The target is the S23 ribosomal protein from Bacteroidia, or possibly one domain of it, and the starting design is a helical minibinder of 63 residues.

Target sequence: MRNFEELRVWQDARLLVNDIYKMTATCKDYGFKDQIQRAAVSIMNNIAEGSESGSDPLFVRYLKIAKASCGEVRSMLFLCEDLHYCSADTAISLKNRAILISSSIQKLIEYLNKSNNQESKS

Starting binder sequence: MKLTQKDFEEWKDFTRFHRAQGASPEETVDLFFEYMEENGLPDSAFDLFSKAFMEVEKEIGRQ

Here is the predicted structure of the unmutated complex.
Amino acid sequence: MRNFEELRVWQDARLLVNDIYKMTATCKDYGFKDQIQRAAVSIMNNIAEGSESGSDPLFVRYLKIAKASCGEVRSMLFLCEDLHYCSADTAISLKNRAILISSSIQKLIEYLNKSNNQESKS
Amino acid sequence: MKLTQKDFEEWKDFTRFHRAQGASPEETVDLFFEYMEENGLPDSAFDLFSKAFMEVEKEIGRQ
């Protein structure tokens, strides 16, 4: 099994987590801060845990959890912007990075499922 | 395969076109994955596309 450190989607998730922690470092809304930080870490850790699971079906299950956590982060970034906890440019950038990670996770899910030789059309 | 500034500009146009046709940001990224498969593009094309996508979505978000 390849180490998760070599997965591009994990590397991107790690960078997003770091930037969410940086953005929220001075946030005094502790409930919001805690929730968005936990959601972000869930992305990166479910990718890693899935990669270490030892089977493609288990990996897919963890990846679906990671993808759901991308949605949670993106949802909270709309609120982050509305409450002015970050600049509009920061919120837009982080939302779009969450979208790219989510789509990359979905692509990986499809790749793992296609290992069963699924030819969907001709 | 060597990706160029011309590719970057074309993939901004790809993003603009699909968003104008009503595709969501997520649908637009998914369409680019299909485009990559259809054209045999390397995985590094996604890195360049990601930058192009980010620029266009930032433009749209400023509307």

The binder rests its second and third helices against a helical face of the target. Binder residues Val29, Phe46, Ser50, Phe53 and Met54 gather around target Leu100, while salt bridges join binder Glu37 to target Lys107 and binder Asp47 to target Arg8. All structures and outcomes described here are computed predictions, plausible but untested by experiment.

## Variant 1: position 46

The binder receives histidine in place of Phe46, a third-helix residue lying against target Leu100. With this substitution, engagement will likely be impaired. No reliable bound arrangement emerges, perhaps because the smaller, more polar ring covers the leucine poorly.

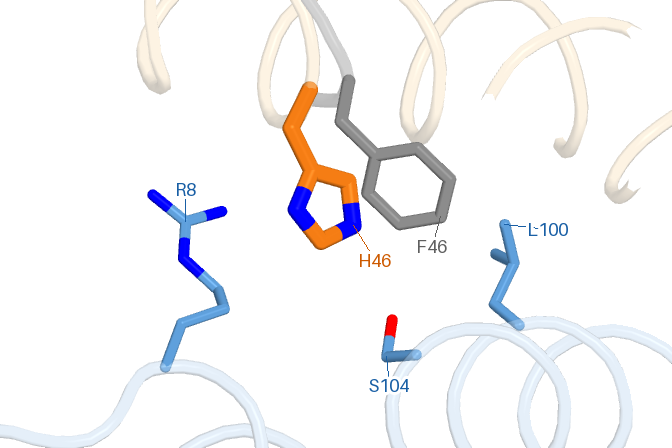
Histidine (orange) in place of Phe46 (gray), with target Arg8, Leu100 and Ser104 (blue). Throughout, dashed lines are the polar contacts of just the one model drawn; some don't hold up in repeat predictions, and the text doesn't count them.

## Variant 2: position 25

Tyrosine in place of Pro25 alters a second-helix residue that grazes target Ile99. The predicted outcome, compared with the running best, is a large loss. The binder cannot be placed with confidence, and one possibility is that the bulky ring does not fit here.

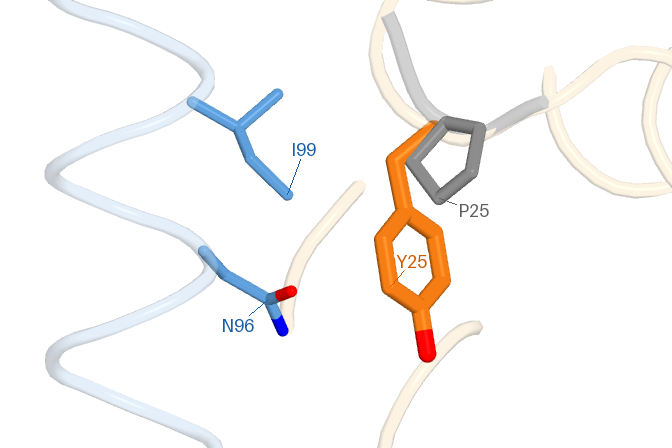
Tyrosine in place of Pro25, with target Asn96 and Ile99.

## Variant 3: position 50

Binder Ser50, on the third helix, rests against target Leu100. If valine is introduced in its place, binding is expected to suffer. The model settles on no dependable arrangement; a branched side chain may crowd a spot that accommodates serine.

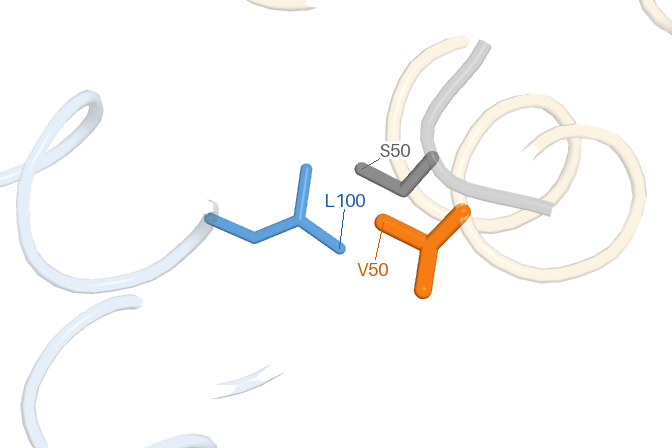
Valine in place of Ser50, with target Leu100.

## Variant 4: position 47

Tyrosine in place of Asp47 changes the third-helix residue that pairs with target Arg8. It registers no appreciable predicted change from the running best. The ring lies against the arginine, which may compensate for the missing salt bridge. Aspartate is retained.

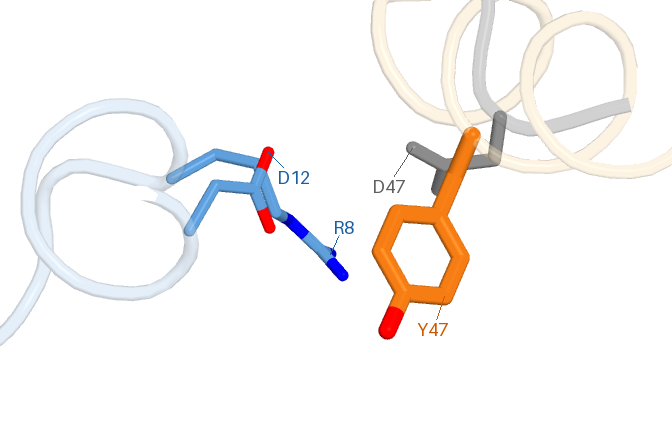
Tyrosine in place of Asp47, with target Arg8 and Asp12.

## Variant 5: positions 33 and 54

Alanine in place of Phe33 accompanies tyrosine in place of Met54. The phenylalanine contacts target Ser103, Ser104 and Lys107, and the methionine spans target Ser93, Asn96, Arg97 and Leu100. Together the substitutions are predicted to make a looser binder. Its placement is uncertain, and either lost packing at 33 or added bulk at 54 could be responsible.

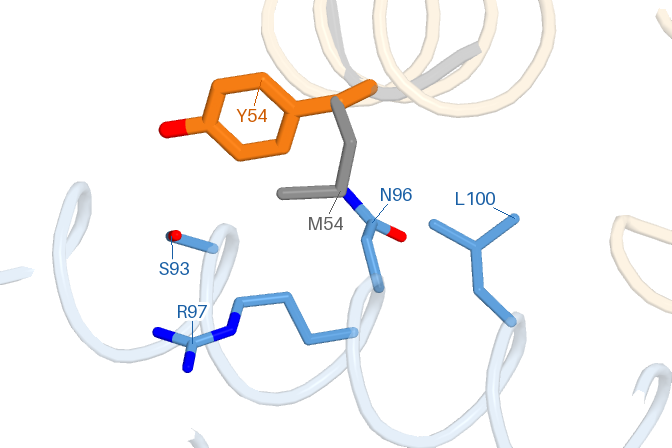
Tyrosine in place of Met54, overlaid on the earlier design's pose, with target Ser93, Asn96, Arg97 and Leu100.

## Variant 6: position 33

Histidine in place of Phe33 exchanges the second-helix ring facing target Ser103, Ser104 and Lys107. If the binder takes it on, modelled engagement is greatly enhanced. Histidine keeps those contacts and hydrogen-bonds to target Ser104. Binder Glu26 also gains a hydrogen bond to target Ser102, and binder Asp30 a backbone hydrogen bond with target Ser103. A polar ring probably suits this serine-rich patch because it can both pack and pair with hydroxyl groups. This variant replaces the starting design as the running best.

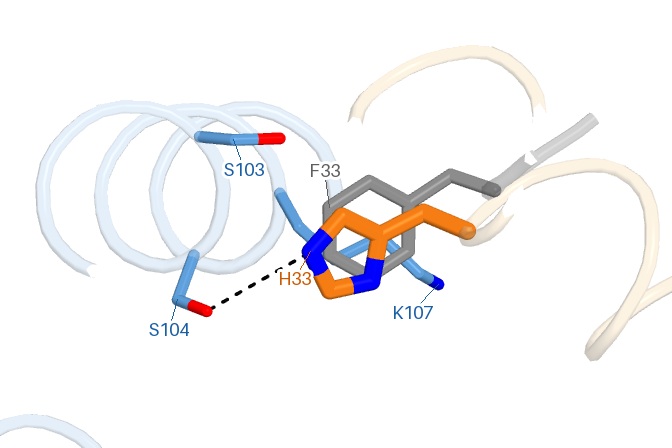
Histidine in place of Phe33, with target Ser103, Ser104 and Lys107.

## Variant 7: position 43

Proline in place of Asp43 affects a third-helix residue at the fringe of target Arg8. Against the running best, the computed outcome is a wash. Proline's contact is equally faint, suggesting that little depends on this side chain, and it is not carried forward.

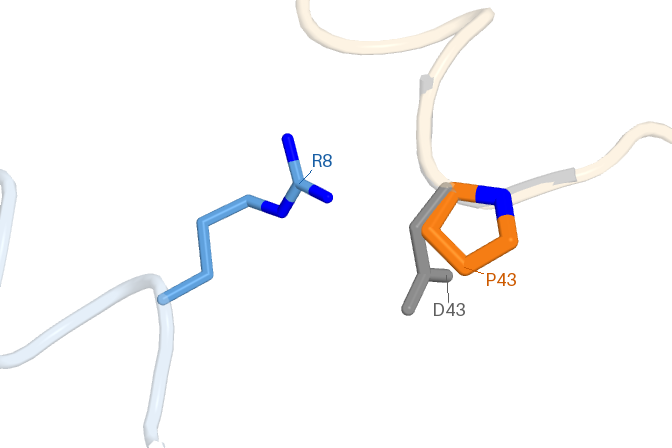
Proline in place of Asp43, with target Arg8.

## Variant 8: position 26

Binder Glu26, on the second helix, forms a salt bridge with target Lys67, lies against target Ile99 and Ser102, and hydrogen-bonds to that serine. With glutamine in its place, the predicted verdict is severe impairment. Glutamine keeps only the Ile99 contact; binder Pro25 also slips off that residue, and binder Asp30 loses its backbone bond with target Ser103. Position 26 appears to need a polar attachment to the target, which glutamine fails to supply despite its similar shape.

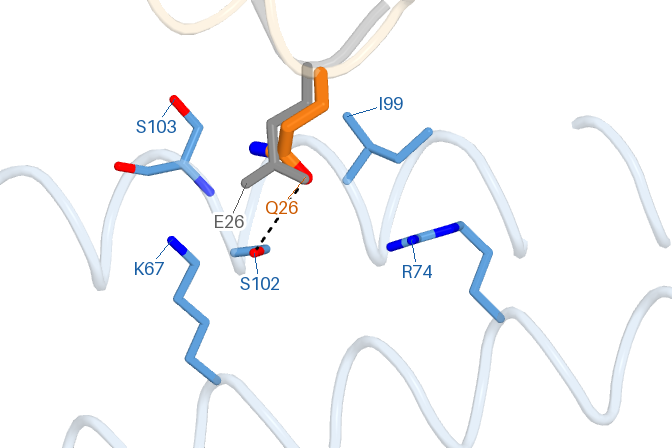
Glutamine in place of Glu26, with target Lys67, Arg74, Ile99, Ser102 and Ser103.

## Variant 9: position 58

Leucine in place of Lys58 changes a third-helix residue that only skims target Asp89 and Ile92. It registers as a predicted improvement on the running best. Leucine settles against both, and binder Arg62 gains a salt bridge with target Asp89. Nonpolar packing on the isoleucine plausibly secures this end of the helix. The substitution is carried forward.

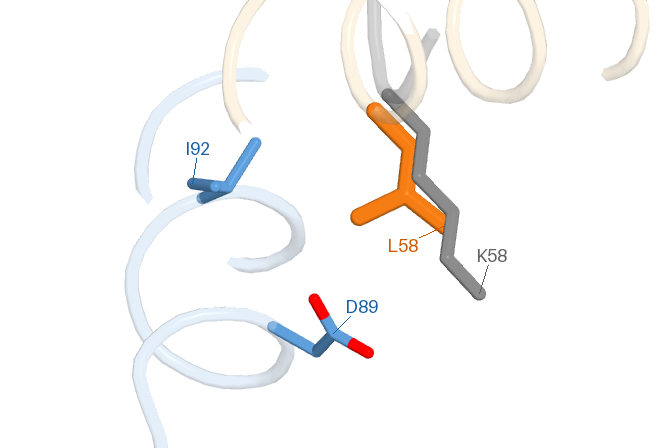
Leucine in place of Lys58, with target Asp89 and Ile92.

## Variant 10: position 26

Leucine in place of Glu26 puts a nonpolar group where glutamate meets target Lys67, Ile99 and Ser102. This is expected to make the binder looser than the running best. Leucine touches target Ile99 and Ser103, while binder His33 leaves target Ser104 and bonds to Ser103. The new packing seemingly cannot replace glutamate's salt bridge and hydrogen bond.

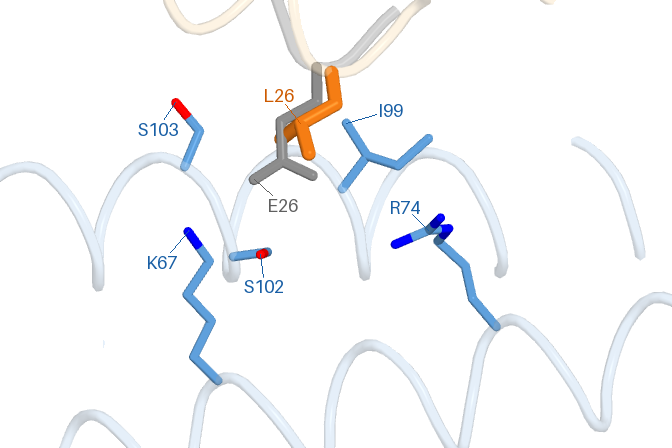
Leucine in place of Glu26, with target Lys67, Arg74, Ile99, Ser102 and Ser103.

## Variant 11: positions 30 and 57

Glutamate in place of Asp30, which hydrogen-bonds to target Ser103, is paired with methionine in place of Glu57, which leans on target Asn96. With both, engagement is predicted to be impaired. Methionine keeps the Asn96 contact, but binder Glu30 finds no lasting partner. Binder Glu26 trades its bonds to target Lys67 and Ser102 for a salt bridge with target Arg74, binder Pro25 leaves target Ile99, and binder His33 gains a hydrogen bond to target Ser103. This rearrangement may be the cost, though neither substitution can be singled out here.

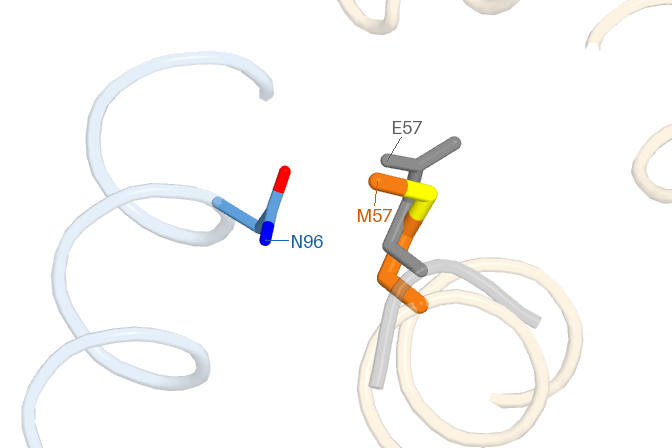
Methionine in place of Glu57, with target Asn96.

## Variant 12: positions 34 and 54

Aspartate in place of Glu34, a second-helix residue without stable target contact, comes with isoleucine in place of Met54, which touches target Ser93, Asn96, Arg97 and Leu100. Relative to the running best, the modelled outcome is a gain. Aspartate just reaches target Lys107, and isoleucine keeps methionine's partners except Asn96. Binder Phe49 joins the cluster on target Leu100, binder His33 moves its hydrogen bond from target Ser104 to Ser103, and binder Pro25 leaves target Ile99. Fuller enclosure of the leucine may explain the gain, but the credit cannot be divided. Both substitutions are carried forward.

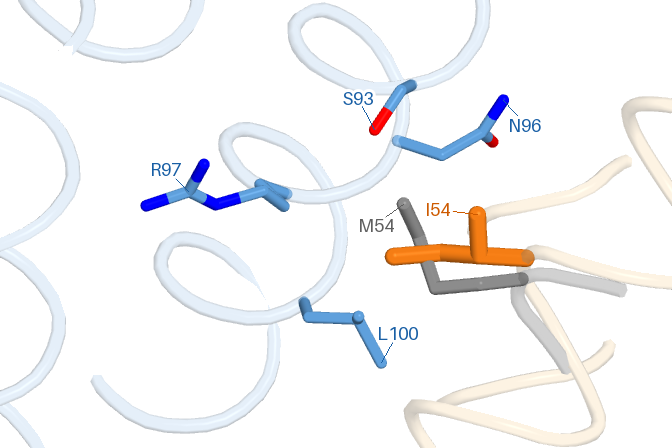
Isoleucine in place of Met54, with target Ser93, Asn96, Arg97 and Leu100.

## Variant 13: position 17

Tyrosine in place of Phe17 adds a hydroxyl to a first-helix residue with no sustained target contact. The binder is predicted to be neither tighter nor looser. Tyrosine also stays out of the interface, which probably explains the result. Phenylalanine is retained.

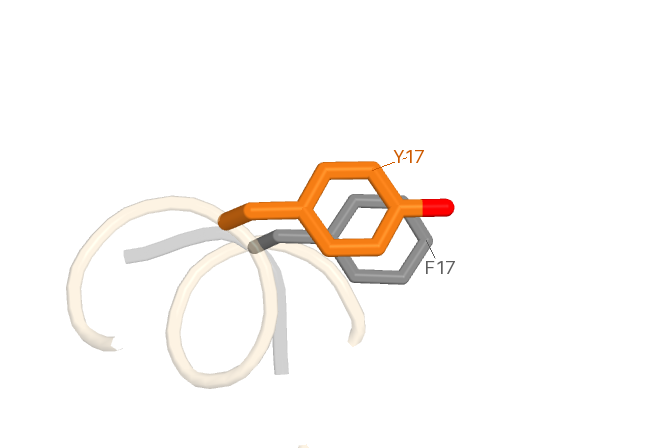
Tyrosine in place of Phe17, with no target residue near enough to show.

## Variant 14: position 30

Glutamate in place of Asp30, now alone, lengthens the second-helix residue bonded to target Ser103. Engagement is expected to be preserved. Glutamate has no consistent partner, and binder Val29 and His33 stop packing against that serine, so these contacts seem dispensable here. Aspartate stays in the running best.

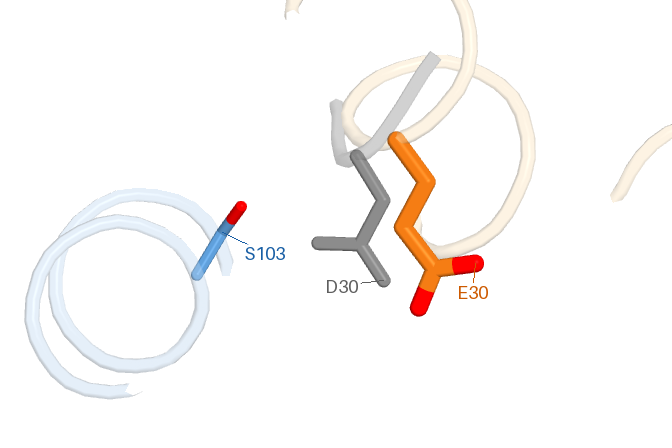
Glutamate in place of Asp30, with target Ser103.

## Variant 15: position 58

Binder Leu58 sits against target Asp89 and Ile92. If arginine is introduced in its place, the computed verdict is impairment. Arginine forms a salt bridge with the aspartate but gives up the isoleucine, suggesting that nonpolar packing is worth more here than another charge pair.

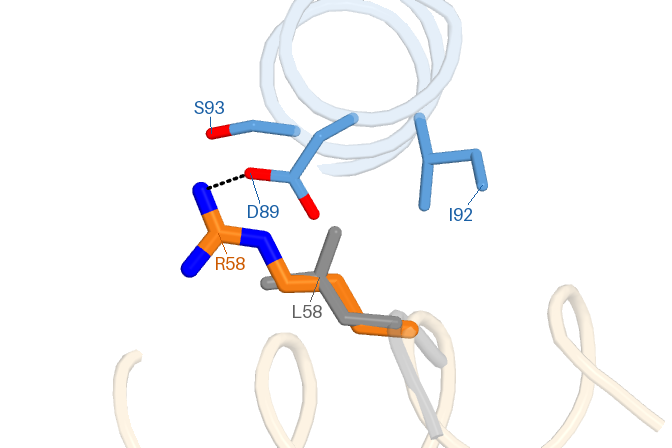
Arginine in place of Leu58, with target Asp89, Ile92 and Ser93.

## Variant 16: positions 26 and 58

Arginine in place of Glu26, which contacts target Lys67 and Ile99, is combined with isoleucine in place of Leu58, which contacts target Asp89 and Ile92. The pair registers essentially no predicted change from the running best. Arginine brings a like charge near target Lys67, yet lies along target Ile99 and Ser103 and hydrogen-bonds to target Ser102. Isoleucine retains target Ile92. A polar attachment at 26 and nonpolar packing at 58 may suffice, although opposing effects could also cancel. Neither substitution is kept.

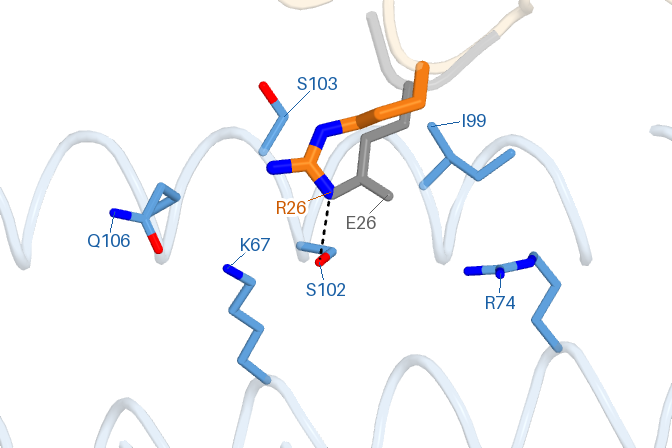
Arginine in place of Glu26, with target Lys67, Arg74, Ile99, Ser102, Ser103 and Gln106.

## Variant 17: positions 46 and 57

Aspartate in place of Phe46 and isoleucine in place of Glu57 alter residues resting on target Leu100 and Asn96, respectively. Together they are predicted to make a much looser binder. Aspartate leaves the leucine for a salt bridge with target Arg8, binder Ile57 stays on target Asn96, and binder Ile54 loses target Ser93. Uncovering the leucine is a plausible cause, consistent with histidine at 46, but position 57 may contribute.

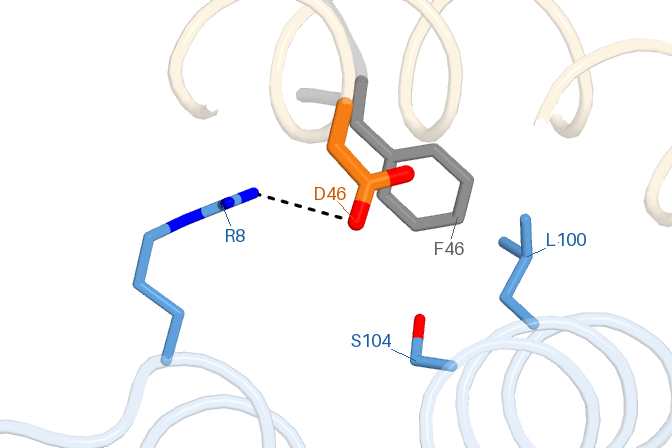
Aspartate in place of Phe46, with target Arg8, Leu100 and Ser104.

## The overall best and the target's preferences

Variant 12 is the overall best, with a confidently modelled interface and predicted binding far better than the start. It carries histidine in place of Phe33, aspartate in place of Glu34, isoleucine in place of Met54 and leucine in place of Lys58.

Final binder sequence: MKLTQKDFEEWKDFTRFHRAQGASPEETVDLFHDYMEENGLPDSAFDLFSKAFIEVELEIGRQ

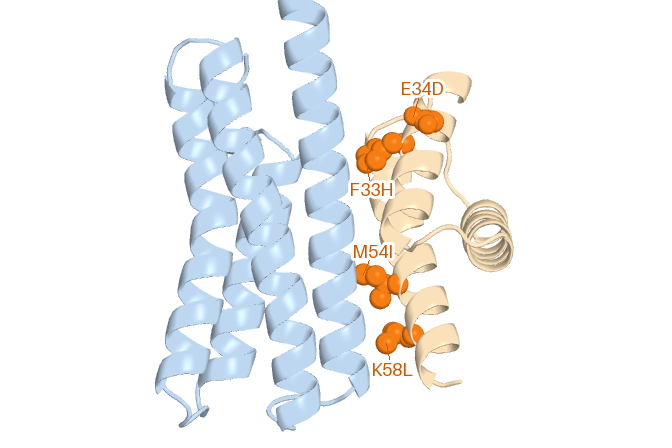
The final complex, with the target pale blue, the binder pale orange and side chains that differ from the start as orange spheres.

The predictions favor a largely nonpolar enclosure for target Leu100, built from binder Val29, Phe46, Phe49, Phe53 and Ile54, with a small serine at 50. Around it, they favor histidine at binder position 33 to bond with target Ser103 or Ser104, and a residue at 26, such as glutamate, that makes a polar link to target Lys67 or Ser102. An aliphatic side chain at binder position 58 suits target Ile92, with binder Arg62 pairing with target Asp89.

Binder positions 17, 30, 43 and 47 tolerate the single substitutions tried. The predictions argue against tyrosine at 25, glutamine or leucine at 26, polar residues at 46, valine at 50, and salt bridges gained at the expense of packing on target Ile92 or Leu100.